Q: The target is a polyhydroxyalkanoic acid system protein from Planctomycetota: MKKLEVRVPHELDREEMRRRINDGLEKARAEYGATVGPIQSHWEAEDRIRIMLTVMGMQFNGQIENMGKELVVQLDLPGMASLFASKIQSGIQERLGGLVGSQQA

The starting binder is a nanobody, numbered sequentially along its chain: QVQLQESGGGLVQPGGSLRLSCAASGFTSSILDMRWYRQAPGEEREFVAFIFLVFGPTNYADSVKGRFTISRDNGKNTLYLQMNSLKPEDTAVYFCVATDGRGRKSWGQGTQVTVSS

Structure prediction before any mutation:
Amino acid sequence: MKKLEVRVPHELDREEMRRRINDGLEKARAEYGATVGPIQSHWEAEDRIRIMLTVMGMQFNGQIENMGKELVVQLDLPGMASLFASKIQSGIQERLGGLVGSQQA
Amino acid sequence: QVQLQESGGGLVQPGGSLRLSCAASGFTSSILDMRWYRQAPGEEREFVAFIFLVFGPTNYADSVKGRFTISRDNGKNTLYLQMNSLKPEDTAVYFCVATDGRGRKSWGQGTQVTVSS
């Protein structure tokens, strides 16, 4: 099992970050839910959300935590998904970079 | 910027087969998923097939399930659509689409598929 950690700096306050994370998850469900299956999430703490999904029989379990000046993403890569670690890391960084650095349209 | 070029369209009889290709160039490392859409004259674009480029989960429109297969060449930035058991209603211009990590889409120019006896 390979573990990824991605750190994304930001200057957003807690409430705006929470809103953008929630909105981003709803957009992801709308765009990818039919292909990757249900994207489950719940807030474990005020600033930490757990995200879980099963894709092609592989269970993905990750979290996003807002540390105030940065988001820290931790994701366990099961099985063959570990072979795509660099692509997954880049995808997470690009998605979250866009989320924190722009106005969501 | 990603550029996409489709090929492989043509005229085929009902029940026949075609394989479409989509070559991607430019900043292809940013691509997370690729899709096929189609558009018949006077109609809106219609989703056909989807492939996620990380481990390859796929999805299809109900109208093509069991007949069409989306795939990719791991060593080349090429997406394929194998179309079997073609029907006249499959007649359309087929478009390849790539989506990056920010959700931005790049579209190809399209390739014509005509299914007629």

How does it sit?

A: Its CDR2 residues Val54, Phe55 and Pro57 cover a hydrophobic target patch that includes Met56, Met58, Phe60 and Phe84. Binder Arg35 and Lys105 form salt bridges with target Glu31, and CDR3 also meets target Glu94. All structures and changes in binding here are computed, not measured.

Q: Trial 1 changes the binder's leucine 32 to isoleucine and phenylalanine 52 to methionine. What happens?

A: Leu32 grazes target Lys87 and Gly91, and Phe52 grazes Tyr32. The variant ranks higher and becomes the baseline. Ile32 remains peripheral, but Met52 packs against target Tyr32 and Val36, suggesting that a flexible chain fits there better than a ring.

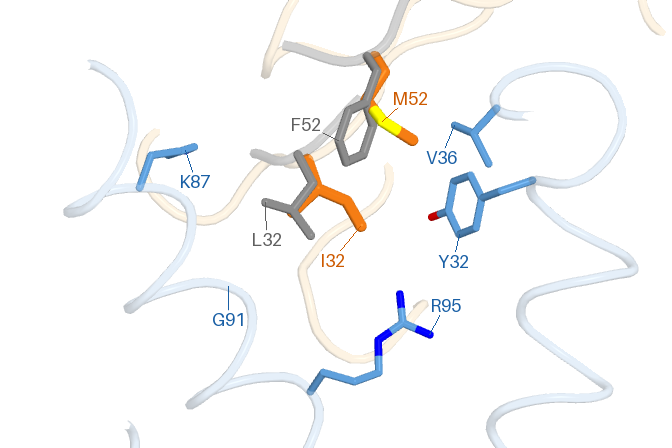
Phenylalanine 52 to methionine and leucine 32 to isoleucine, with old side chains gray, new ones orange, and target residues including Tyr32 and Val36 blue. Here and below, any dashes link polar atoms that lie close in one sampled model; the text follows the consensus of the predictions, so the two can differ.

Q: What about serine 30 to glycine with glycine 101 to isoleucine?

A: Ser30 brushes target Glu94, and Gly101 has a backbone hydrogen bond to target Arg95. Predicted affinity decreases. Ile101 adds packing against both, but binder Ser29 and Ile31 lose their backbone bonds to target Lys87, perhaps because glycine loosens CDR1.

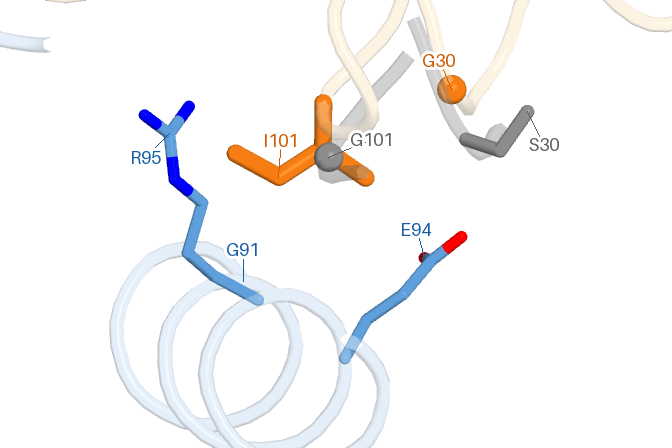
Glycine 101 to isoleucine and serine 30 to glycine, near target Glu94 and Arg95.

Q: And phenylalanine 55 to isoleucine with glycine 101 to histidine?

A: Phe55 rests against target Met58, Phe60, Ala81 and Phe84, while Gly101 bonds to Arg95. This ranks far lower. No reliable binding pose emerges, so contacts cannot show which mutation is responsible.

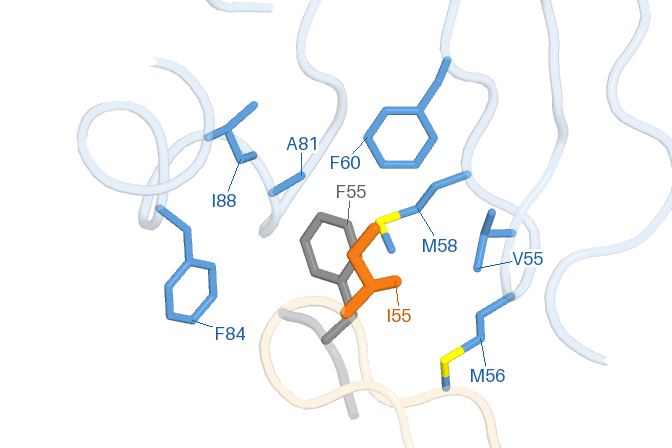
Phenylalanine 55 to isoleucine, among target Met58, Phe60 and Phe84.

Q: Trial 4 takes phenylalanine 50 to asparagine and valine 54 to methionine. How does it fare?

A: Phe50 lies against target Tyr32 and Thr35, and Val54 against Phe84, Lys87 and Ile88. Predicted affinity falls sharply, and the binder's placement is uncertain. The longer methionine might crowd that target helix.

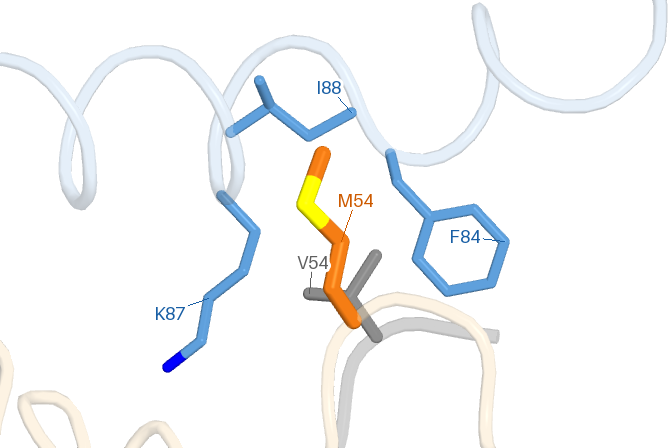
Valine 54 to methionine, overlaid on the earlier pose beside target Phe84, Lys87 and Ile88.

Q: What of glycine 101 to aspartate with arginine 102 to lysine?

A: Gly101 bonds to target Arg95, and Arg102 leans on target Glu94 and Gly98. The pair ranks much lower, without a dependable pose. Repulsion between the new aspartate and Glu94 is one possibility.

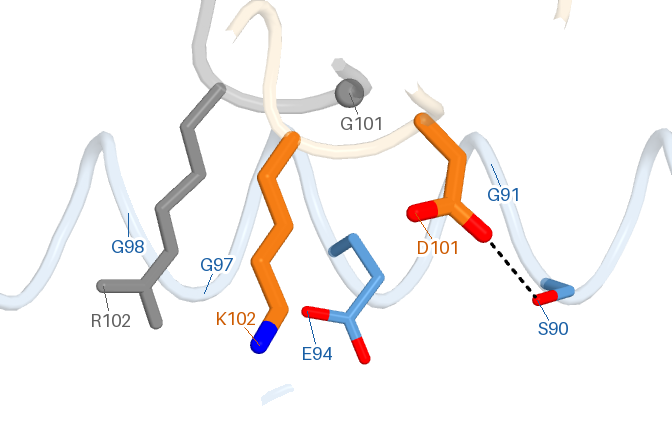
Arginine 102 to lysine and glycine 101 to aspartate, near target Glu94 and Gly98.

Q: And phenylalanine 50 to glutamine with leucine 53 to glutamate?

A: Phe50 touches target Tyr32 and Thr35, while Leu53 has no consistent partner. Predicted affinity increases, and both mutations join the baseline. Gln50 hydrogen-bonds to target Thr35, and Glu53 reaches target Lys87, whose positive charge probably suits it. Either could explain the gain.

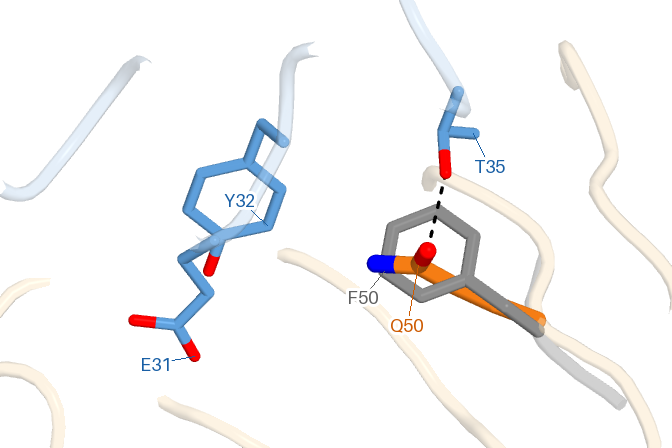
Phenylalanine 50 to glutamine, beside target Tyr32 and Thr35.

Q: Trial 7 changes serine 30 to asparagine and lysine 105 to leucine. What follows?

A: Ser30 now skims target Lys87, and Lys105 pairs with target Glu31. The design ranks far lower and cannot be placed reliably. Leucine cannot form that salt bridge, a plausible cost.

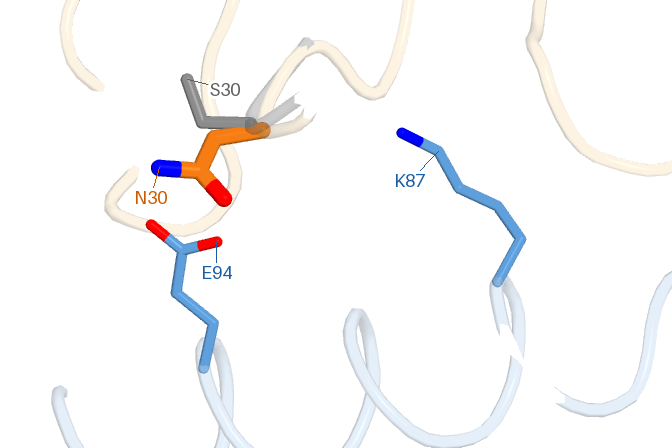
Serine 30 to asparagine, overlaid on the earlier pose near target Lys87 and Glu94.

Q: How about isoleucine 32 to tryptophan with glycine 101 to histidine?

A: Ile32 lightly touches target Tyr32 and Arg95, and Gly101 bonds to Arg95. This ranks lower. Trp32 packs against target Tyr32 and Lys87, and His101 keeps the backbone bond while meeting Gly91 and Glu94. These added contacts leave the decline unexplained.

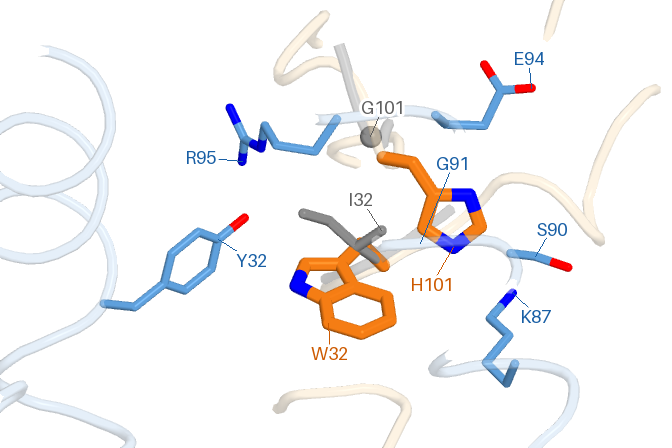
Glycine 101 to histidine and isoleucine 32 to tryptophan, with target Tyr32, Lys87 and Glu94.

Q: And glutamine 50 to valine with phenylalanine 55 to isoleucine?

A: Gln50 hydrogen-bonds to target Thr35, and Phe55 sits in the hydrophobic patch. The result ranks higher, making it the baseline. Val50 packs against Thr35 without the bond. Ile55 gives up target Ala81 but adds target Val55 and Met56, so its branched shape may suit the patch. The same mutation appears in trial 3, suggesting that the drop there involves His101 or the different baseline.

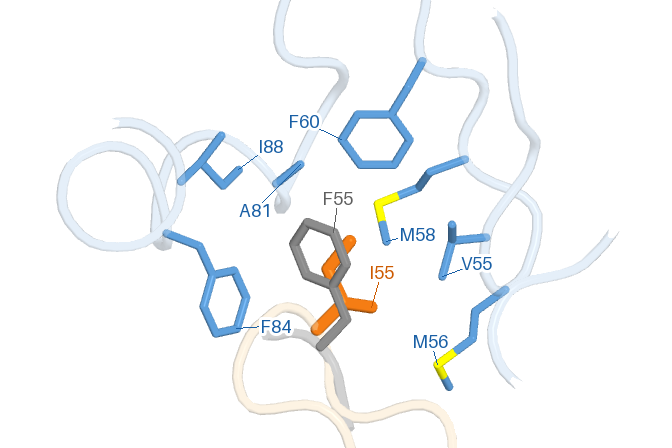
Phenylalanine 55 to isoleucine, among target Val55, Met56, Met58, Phe60 and Phe84.

Q: Trial 10 takes serine 30 to aspartate and methionine 52 to tyrosine. What is the result?

A: Ser30 now hydrogen-bonds to target Glu94, and Met52 nestles against target Tyr32, Thr35 and Val36. Predicted affinity decreases steeply, leaving no trustworthy pose. Aspartate may repel Glu94, and tyrosine may be too bulky and rigid.

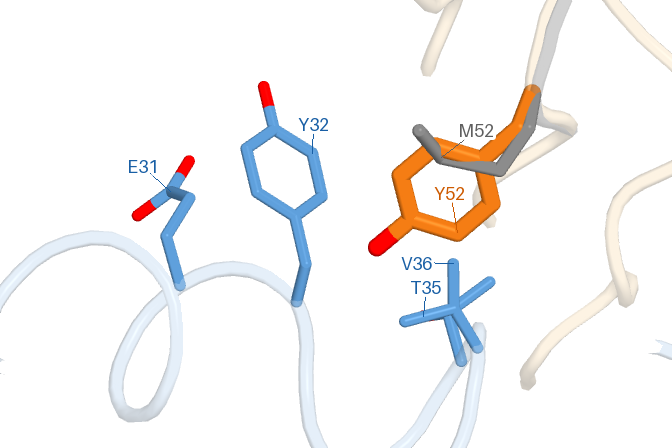
Methionine 52 to tyrosine, overlaid on the earlier pose beside target Tyr32, Thr35 and Val36.

Q: What about serine 30 to histidine with asparagine 59 to leucine?

A: Ser30 bonds to target Glu94, while Asn59 rests on target Ala34 and Thr35. The variant ranks far lower, its position unresolved. Both sites may prefer small polar residues.

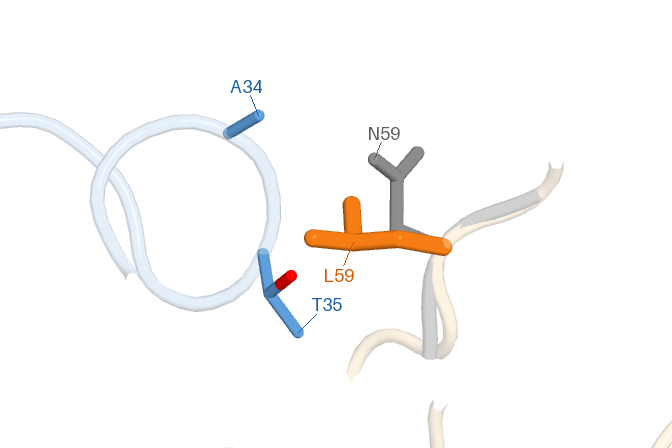
Asparagine 59 to leucine, overlaid on the earlier pose near target Ala34 and Thr35.

Q: And isoleucine 55 to valine with aspartate 100 to glutamate?

A: Ile55 occupies the hydrophobic patch, and Asp100 lies near the like charge of target Glu94. Predicted affinity drops greatly, with no clear pose. Valine may underfill the patch, or glutamate may bring the negative charges closer.

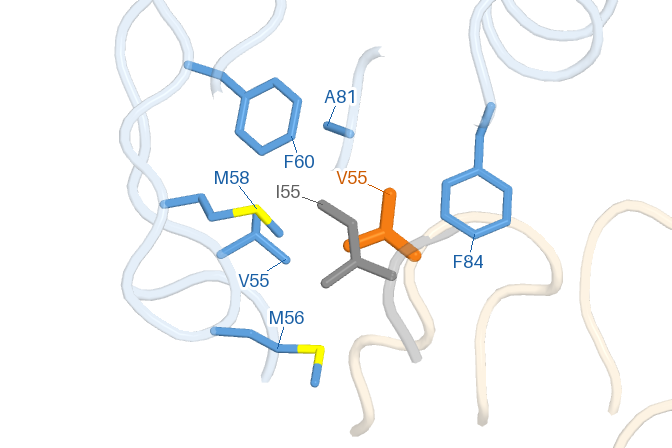
Isoleucine 55 to valine, among target Met58, Phe60 and Phe84.

Q: Trial 13 changes aspartate 33 to threonine and asparagine 59 to glutamine. How does it compare?

A: Asp33 hydrogen-bonds to target Tyr32 despite sitting near acidic Glu31, and Asn59 contacts target Ala34 and Thr35. It ranks much lower, and the arrangement is doubtful. Losing the Tyr32 bond could outweigh any relief from repulsion.

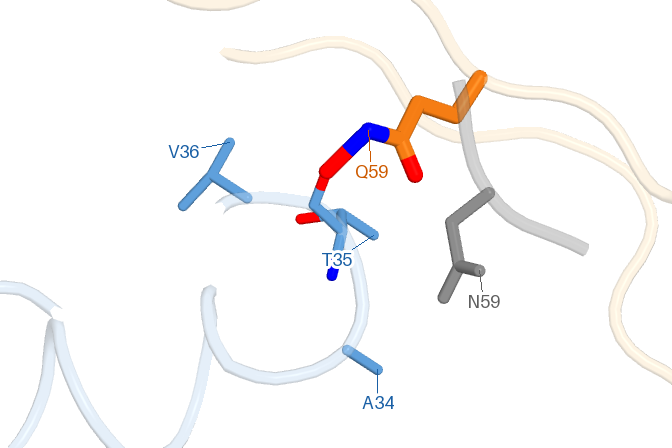
Asparagine 59 to glutamine, beside target Ala34, Thr35 and Val36.

Q: What of glycine 56 to glutamate with asparagine 59 to threonine?

A: Gly56 grazes target Met56, and Asn59 sits against Ala34 and Thr35. A large decrease in predicted affinity follows. Thr59 gains hydrogen bonds to target Ala34 and Thr35, but binder Arg102 loses one to the backbone of target Glu94. Glu56 only brushes Met56, and may strain the loop or put charge too near the hydrophobic patch.

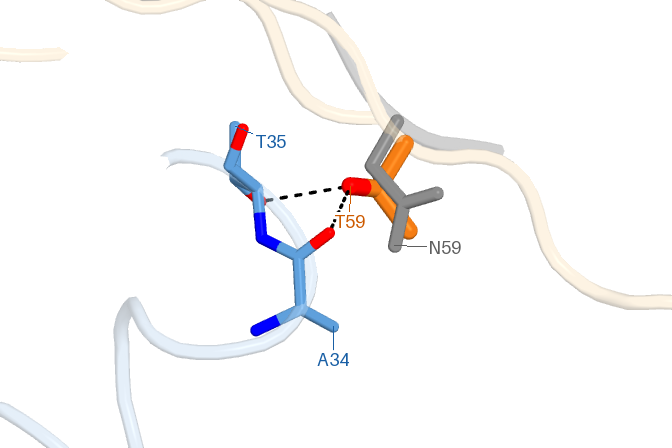
Asparagine 59 to threonine, beside target Ala34 and Thr35.

Q: And aspartate 33 to glutamate with arginine 35 to glutamine?

A: Asp33 bonds to target Tyr32, and Arg35 forms a salt bridge with target Glu31. This ranks far lower and yields no convincing pose. Removing a positive charge while lengthening an acid near Glu31 probably worsens the charge match.

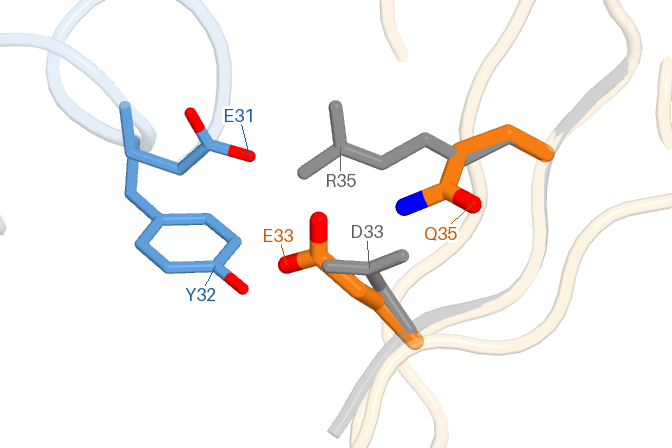
Aspartate 33 to glutamate and arginine 35 to glutamine, overlaid on the earlier pose near target Glu31 and Tyr32.

Q: How about glycine 56 to aspartate with aspartate 100 to asparagine?

A: Gly56 skims target Met56, and Asp100 neighbours target Glu94. Predicted affinity decreases heavily, with the placement unsettled. Asparagine should ease repulsion, so suspicion falls again on an acid at binder position 56, though no trial isolates it.

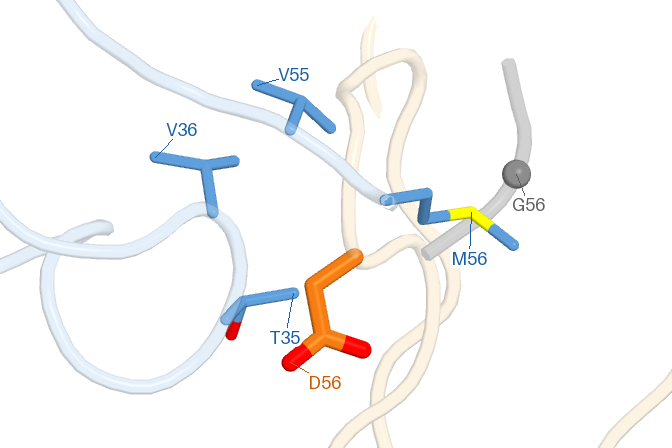
Glycine 56 to aspartate, overlaid on the earlier pose near target Val55 and Met56.

Q: Which design is best overall?

A: The baseline from trial 9, which ranks far higher than the start. It carries Ile32, Val50, Met52, Glu53 and Ile55, and its predicted interface is confident.

Its sequence is: QVQLQESGGGLVQPGGSLRLSCAASGFTSSIIDMRWYRQAPGEEREFVAVIMEVIGPTNYADSVKGRFTISRDNGKNTLYLQMNSLKPEDTAVYFCVATDGRGRKSWGQGTQVTVSS

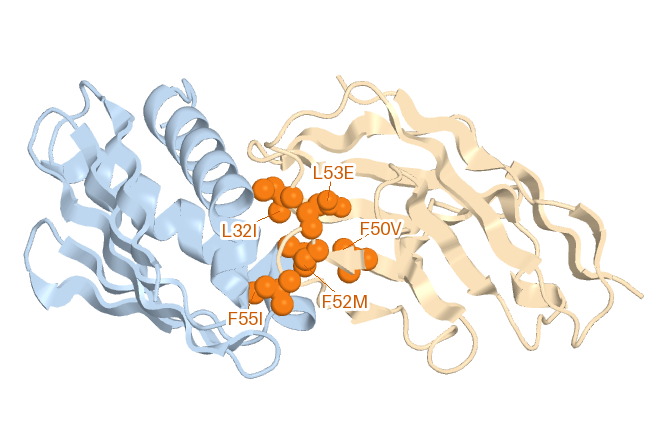
The whole final complex, with the target pale blue, the binder pale orange, and side chains that differ from the start as orange spheres.

Q: What does this target want from a binder?

A: The predictions favor nonaromatic hydrophobic side chains in CDR2: Val50 and Met52 around target Thr35, and Val54, Ile55 and Pro57 across the hydrophobic patch. Around these they favor complementary charges, with binder Arg35 and Lys105 at target Glu31, and binder Glu53 at target Lys87. They also favor keeping the binder's polar Asp33 at target Tyr32, Asn59 at Ala34 and Thr35, and both Ser30 and Arg102 at Glu94.

They disfavor rings at binder position 52, acids at 56, and replacing Gly101, even when contacts are added. Because the mutations come in pairs, each single-position preference remains an inference.